Target, a DUF3168 domain-containing protein: MTTATTTVIAELARRVGVPVSSRMPGTPKPQAFIIVSRIGGGMEDWAIRGPRFLVECYAHTELDAEALAETVYEAWVRMRSGQIQSTTIDTLTRYDDPDPKLCRFQFTGGVRLLAH

Starting minibinder, 93 residues: GEPLPKEKAERVIPSIRQRVDIYRMAEKGGDPESLKGLMERHLGSAQYFFDMYKKQVPEAEEVPPLDIENMSAEEIIAIIQKNLDLVAEKLKQ

The two are predicted to dock like this:
């Protein structure tokens, strides 16, 4: 059984050129990477799920993290598949990680998924 | 490690502060397994940040380890928010 998080990670990974996962990568970290975390949402009706996610975009410089995040933000807005019916998206914001080697931009967003 | 440059620290503080709601979501009976990883990462990041300021802000409290079964979201949040306020005040000096 494929979770909503797994479905979203797989589809986002097809559209962006960096690793996408649900957990922080181990050392050494990729030059740029994305973490997707489920933060809520449930059934909108018996046929449609409405999960919500936090999407964190990391790179080693501010400019690279912003560029990645803009690419990922645009990919999210357009993300559609057999299961992904539509998306919603909130503001893209810089929220840095305390690791001095990383810069991070993030957004939250929703996905409408077929329940089946 | 060593304190972050002031500019970076000022950007890190709101990033930690805005995510404290995950502890309330987990306590209210969300999907605790989904939130466990996010909580562990957030708590670890917060404590890592506070440890950088241990000498400058010795009064900052250590955040207790995450215990999903017995945690108090409001207790964890209060410690994190207080520590963030202490570091933020120190940065203004």
């Amino acid at each position: 059984m494929t979770t909503a998080t797994t479905t979203v990670i797989a589809e986002l990974a097809r559209r962006v050129g960096v690793p996408v996962s649900s957990r922080m990568p181990g050392t050494p970290k990729p030059q740029a990477f994305i973490i997707v975390s489920r933060i809520g949402g449930g059934m909108e009706d018996w046929a449609i799920r409405g999960p919500r996610f936090l999407v964190e975009c990391y790179a080693h410089t501010e400019l690279d993290a912003e560029a990645l995040a803009e690419t990922v933000y645009e990919a999210w807005v357009r993300m559609r598949s057999g299961q992904i019916q539509s998306t919603t998206i909130d503001t893209l914001t810089r929220y840095d990680d305390p690791d001095p080697k990383l810069c991070r931009f993030q957004f939250t967003g929703g996905v409408r998924l077929l329940a089946h | 490690g060593e304190p972050l440059p002031k500019e970076k620290a000022e950007r890190v503080i709101p990033s930690i502060r805005q995510r404290v709601d995950i502890y309330r979501m987990a306590e209210k009976g969300g999907d605790p397994e989904s939130l466990k990883g996010l909580m562990e990462r957030h708590l670890g990041s917060a404590q890592y940040f506070f440890d950088m300021y241990k000498k400058q802000v010795p009064e900052a409290e250590e955040v207790p380890p995450l215990d999903i079964e017995n945690m108090s979201a409001e207790e964890i949040i209060a410690i994190i928010q207080k520590n963030l306020d202490l570091v933020a005040e120190k940065l203004k000096q």

The target site combined a sheet surface (Ile35, Ser37, Leu54, Glu56) with an acidic, proline-bearing loop from Arg94 to Pro100. On binder helix 1, Lys8 and Arg11 formed salt bridges with target Asp96. On helix 2, Arg41 paired with target Glu56, while Ser45, Tyr48 and Phe49 gathered around target Pro98. All structures and effects on binding were computed rather than measured, and may be mistaken.

## Candidate 1

R11I/M25L/F49Y was predicted to bind far worse than the start. No reliable pose emerged, so the new contacts were unknown. Isoleucine could not replace binder Arg11's salt bridge to target Asp96, a plausible cost, though the substitutions beside target Ile39 and Pro98 may also have mattered.

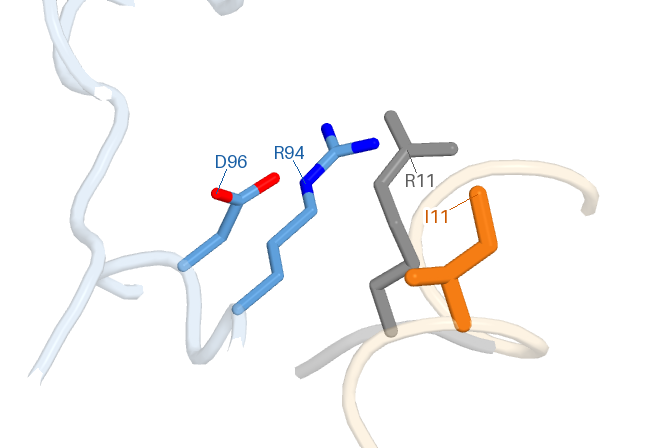
R11I near target Arg94 and Asp96, with the old side chain gray, the new one orange and target residues blue. Dashes in these pictures mark polar contacts in a single prediction; only those that persist from model to model count as bonds in the text.

## Candidate 2

P14I/R19H/L35E was computed to be strongly unfavorable, leaving the binder's placement uncertain. Binder Pro14 had rested on target Tyr95, whereas Arg19 and Leu35 had only grazed the sheet. These modest contacts did not explain so large a setback.

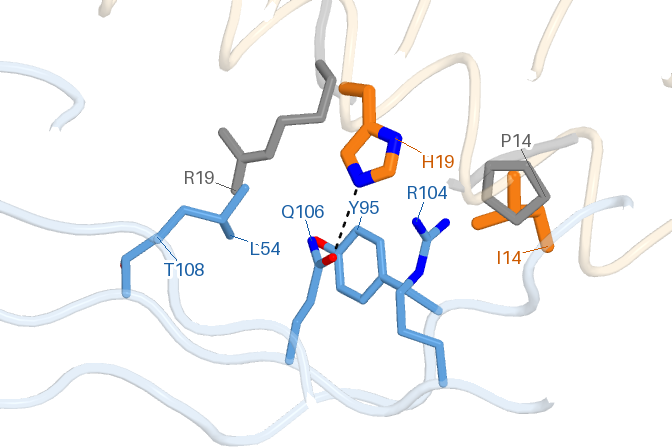
R19H and P14I with target Leu54, Tyr95, Arg104 and Gln106.

## Candidate 3

With L4V/R11Y/S15Y, the design was expected to be a much weaker binder. It had no dependable pose. Binder Leu4 had touched target Pro100, and binder Arg11 and Ser15 had held the side chain and backbone of target Asp96. Two tyrosines removed a charge and may have crowded that loop.

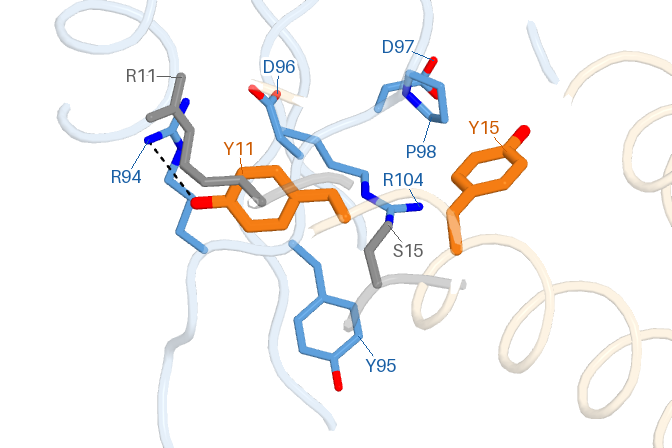
S15Y and R11Y along target Arg94 to Pro98, with Arg104.

## Candidate 4

P14K alone was predicted to bind worse than the start. Proline had packed against target Tyr95, but lysine found no lasting partner. Binder Gln18 also left that ring and Lys8 lost its hydrogen bonds to the target backbone. New packing by binder Arg19, Ala26 and Tyr48 apparently did not compensate.

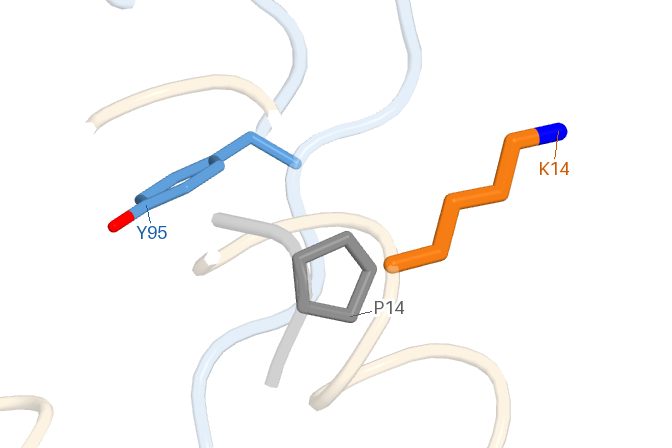
P14K beside target Tyr95.

## Candidate 5

R11E/R19K/R41K was computed to be highly unfavorable, with no trustworthy pose. Glutamate at binder position 11 would likely repel target Asp96, the arginine's former partner. Lysine at 41 kept the charge that had paired with target Glu56, but lacked arginine's broad hydrogen-bonding group. These effects could not be separated.

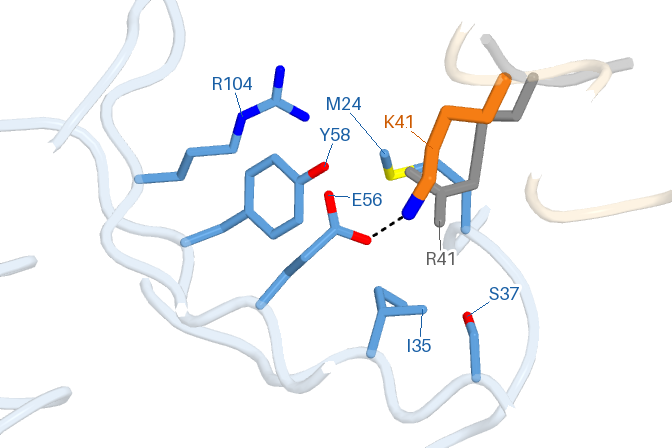
R41K among target Ile35, Ser37, Glu56 and Arg104.

## Candidate 6

Much weaker binding was expected from L35N/Y48E/F49Q, and the complex could not be modelled reliably. Binder Tyr48 and Phe49 had both lain against target Pro98. Aromatic rings suit proline's nonpolar face, so exchanging both for flexible polar groups may have undone that patch.

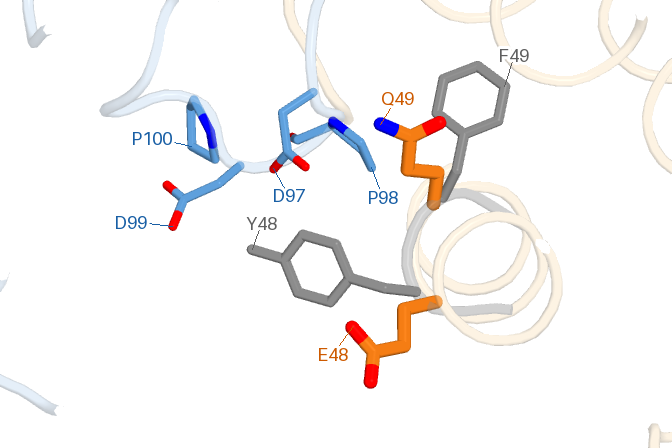
F49Q and Y48E, overlaid on the earlier pose, beside target Asp97 to Pro100.

## Candidate 7

Q18I/R41Y/F49Y was predicted to bind far worse, without a settled pose. Tyrosine could not reproduce binder Arg41's salt bridge to target Glu56. The accompanying substitutions altered side chains that had touched target Tyr95 and Pro98, leaving the cause open.

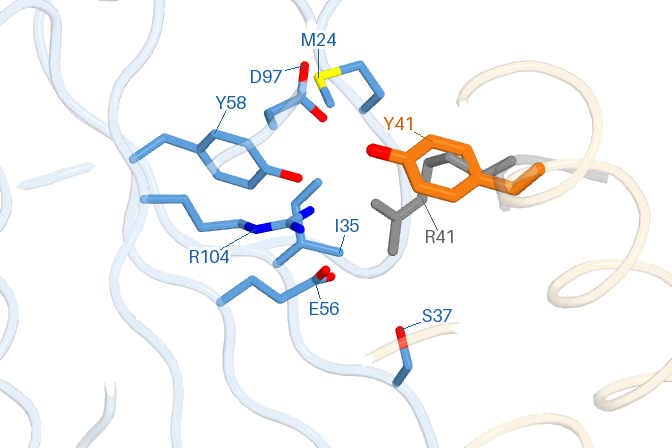
R41Y, placed on the earlier pose, near target Ile35, Glu56, Tyr58 and Arg104.

## Candidate 8

The computed effect of S15D/R41W/S45M was very unfavorable, and no convincing arrangement appeared. Aspartate brought negative charge to where binder Ser15 had bonded to the acidic loop. Tryptophan gave up the pairing with target Glu56, and methionine may have been too bulky beside target Pro98.

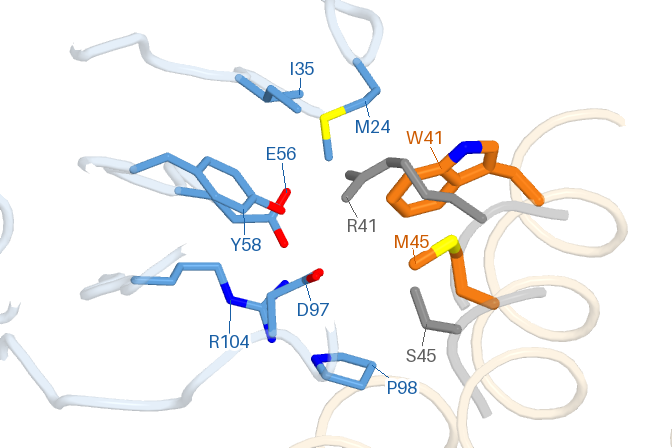
R41W and S45M, superposed on the earlier pose, with target Ile35, Glu56, Asp97 and Pro98.

## Candidate 9

L4I/S15E/S45P was expected to be a far weaker binder, so the start remained the running best. With the pose unresolved, the reasons were tentative. Glutamate might have been repelled near target Asp96, and proline could have distorted helix 2 where binder Ser45 had met target Pro98.

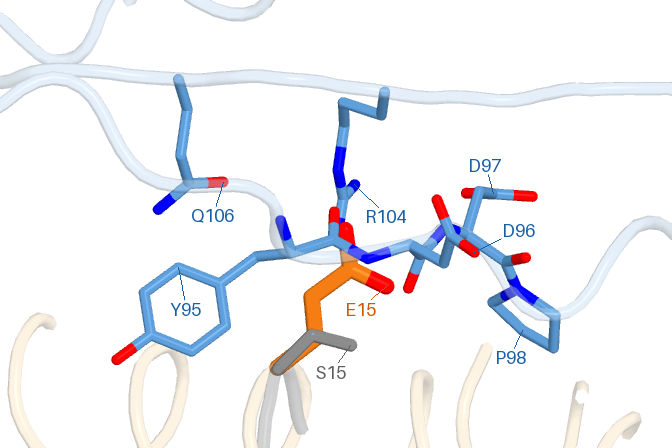
S15E, mapped onto the earlier pose, near target Tyr95, Asp96, Asp97 and Arg104.

## Candidate 10

Q18N/K36E/I79A was predicted to bind better and became the running best. Binder Asn18 kept glutamine's packing on target Tyr95 and added a hydrogen bond to target Gln106, suggesting that the shorter amide fitted well. Binder positions 36 and 79 had no stable target contact before or after.

Elsewhere, binder Ile22, Ala26 and Tyr48 gained packing on target Leu54, Ile39 and Asp99, respectively, while binder Leu4 left target Pro100. No single substitution could be credited.

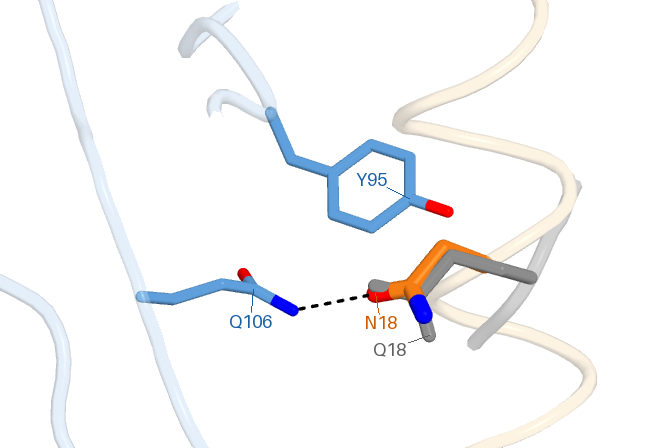
Q18N with target Tyr95 and Gln106.

## Candidate 11

Added to candidate 10, N83V was computed to be strongly unfavorable. Neither side chain at this helix 3 position engaged the target steadily. Binder Ser15 gained a hydrogen bond to target Arg104, and binder Met52 lost contact with target Pro100. These shifts did not explain the result, and an effect on the binder's own fold was possible.

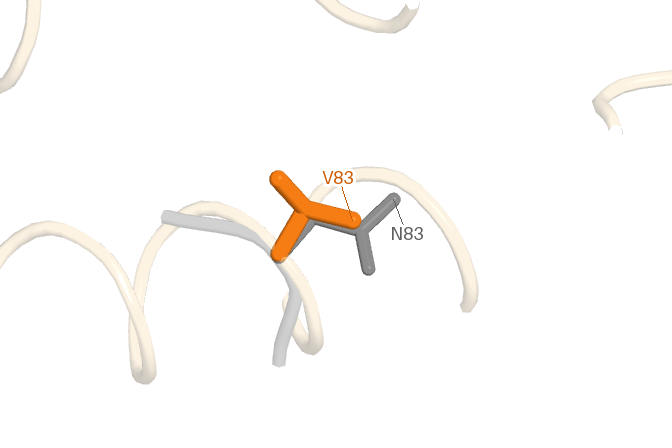
N83V, with no target residue near enough to draw.

## Candidate 12

I22Q/M25F/S45V was predicted to bind much worse than candidate 10 and yielded no credible pose. Glutamine made the binder's hydrophobic contact with target Leu54 polar. Phenylalanine and valine added bulk near target Ile39 and Pro98, perhaps more than those surfaces allowed.

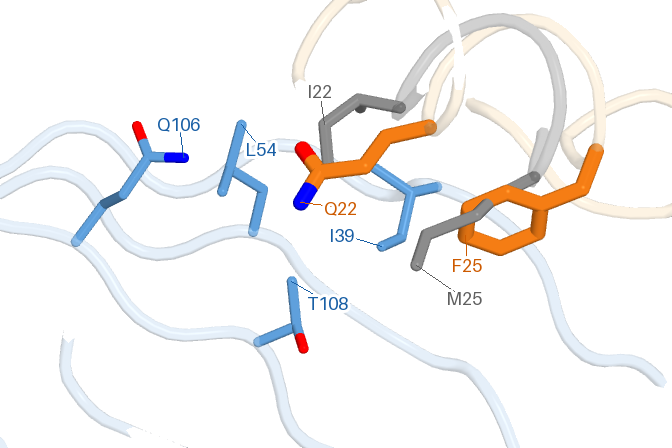
I22Q and M25F near target Ile39, Leu54, Gln106 and Thr108.

## Candidate 13

K8R/P65A/A78E was expected to be a much stronger binder, and all three substitutions were carried forward. Binder Lys8 had paired with target Asp96 and bonded to the backbone of target Asp97, Asp99 and Leu102. Arginine retained only the Asp97 bond but packed against target Pro100, which binder Met52 released.

Binder Arg19 gained a salt bridge to target Asp97 and a hydrogen bond to target Tyr58, and binder Ile16 reached target Pro98. Helix 1 may have seated better, although positions 65 and 78, without steady target contacts, could have contributed indirectly.

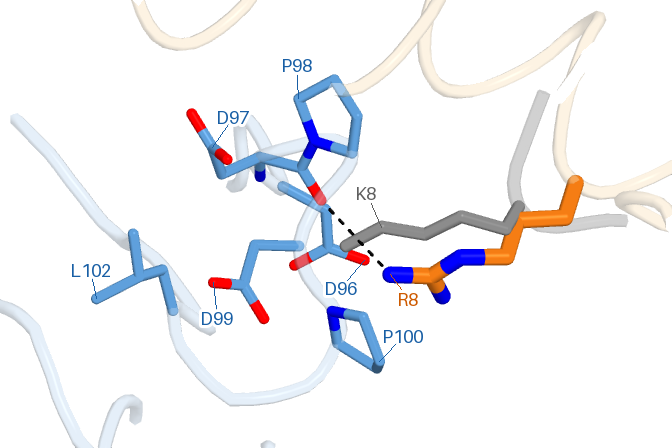
K8R beside target Asp96 to Pro100 and Leu102.

## Candidate 14

Relative to candidate 13, I16M/L38I/R41T was computed to be unfavorable. Binder Met16 and Ile38 preserved the packing on target Pro98 and Ser37. Binder Thr41 still touched target Met24 but lost arginine's contacts with target Ile35, Ser37 and Glu56, probably because it was short and neutral. Binder Arg19 also lost its links to target Tyr58 and Asp97.

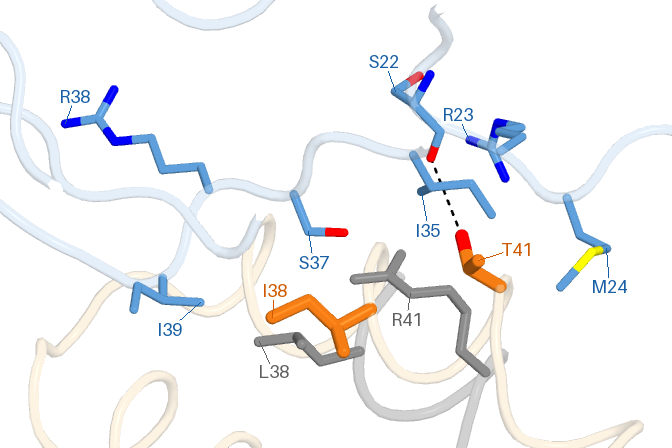
R41T and L38I near target Met24, Ile35 and Ser37, with the old binder overlaid on the new pose.

## Candidate 15

N18F/M25E/S45D was predicted to bind far worse than the running best. Binder Phe18 touched target Gln106 but lacked asparagine's hydrogen bonds to it and to target Tyr95. Binder Ser45's hydrogen bond to target Asp97 gave way to neighboring negative charges. These costs seemingly outweighed new salt bridges from binder Glu25 and Asp45 to target Arg52 and Arg104, respectively.

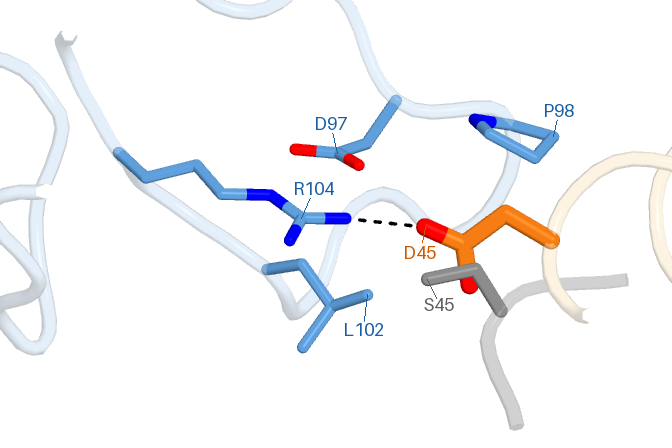
S45D among target Asp97, Pro98, Leu102 and Arg104.

## Candidate 16

H42L, made on candidate 13, was computed to be favorable and was kept. Neither histidine nor leucine at this helix 2 position held a persistent target contact. Binder Arg11 and Glu33 gained packing on target Asp96 and Ser22, and binder Ser15 bonded to target Arg104, while binder Ile16 left target Pro98. The benefit was presumably indirect, perhaps through leucine's preference for helices. The Ser15 bond had also appeared in candidate 11, so it was no guarantee of improvement.

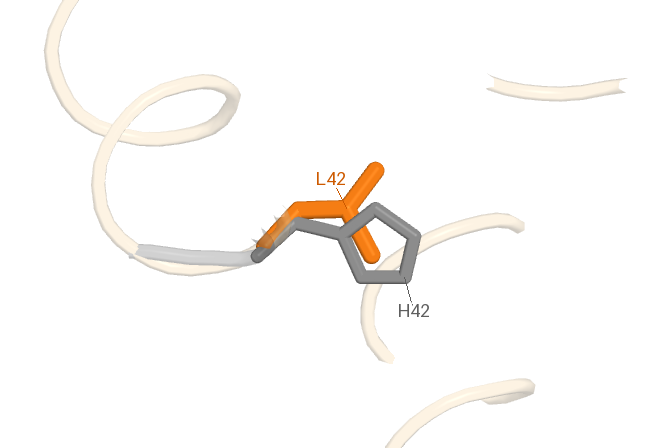
H42L, with no target residue within drawing range.

## The resulting design

Candidate 16 was the overall best, carrying K8R/Q18N/K36E/H42L/P65A/A78E/I79A, and was predicted to bind far better than the start, with a confidently modelled interface.

Final sequence: GEPLPKERAERVIPSIRNRVDIYRMAEKGGDPESLEGLMERLLGSAQYFFDMYKKQVPEAEEVPALDIENMSAEEIIEAIQKNLDLVAEKLKQ

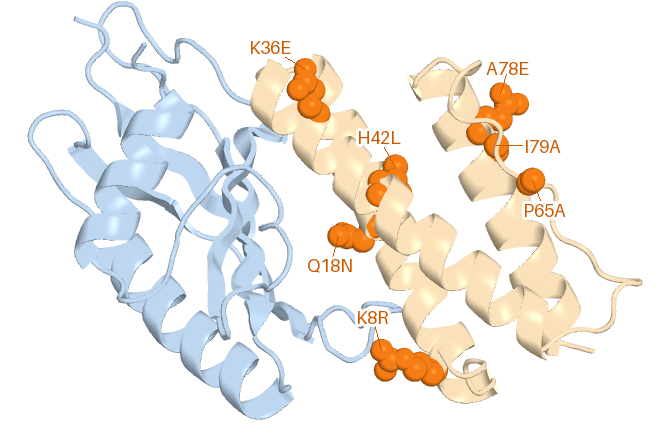
The final complex, with the target pale blue, the binder pale orange and side chains that differ from the start as orange spheres.

## What the predictions favored

Along the target's acidic loop, the predictions favored binder arginines at 8, 11 and 19, small hydrogen-bonding serines at 15 and 45, and aromatic rings at 48 and 49 against target Pro98. A short amide at binder position 18 linked target Tyr95 and Gln106.

Across the sheet, they favored binder Arg41 opposite target Glu56, and nonpolar side chains at 22, 25, 26 and 38 over target Leu54, Ile39 and Ser37. In the final model, binder glutamates at 33, 36 and 40 also paired with target Arg23.

Single substitutions supported leucine over histidine at binder position 42 and argued against lysine at 14 and valine at 83. Grouped substitutions suggested, less firmly, avoiding acids at 11, 15 and 45, bulk in place of the two serines, and loss of Arg41 or the aromatic pair.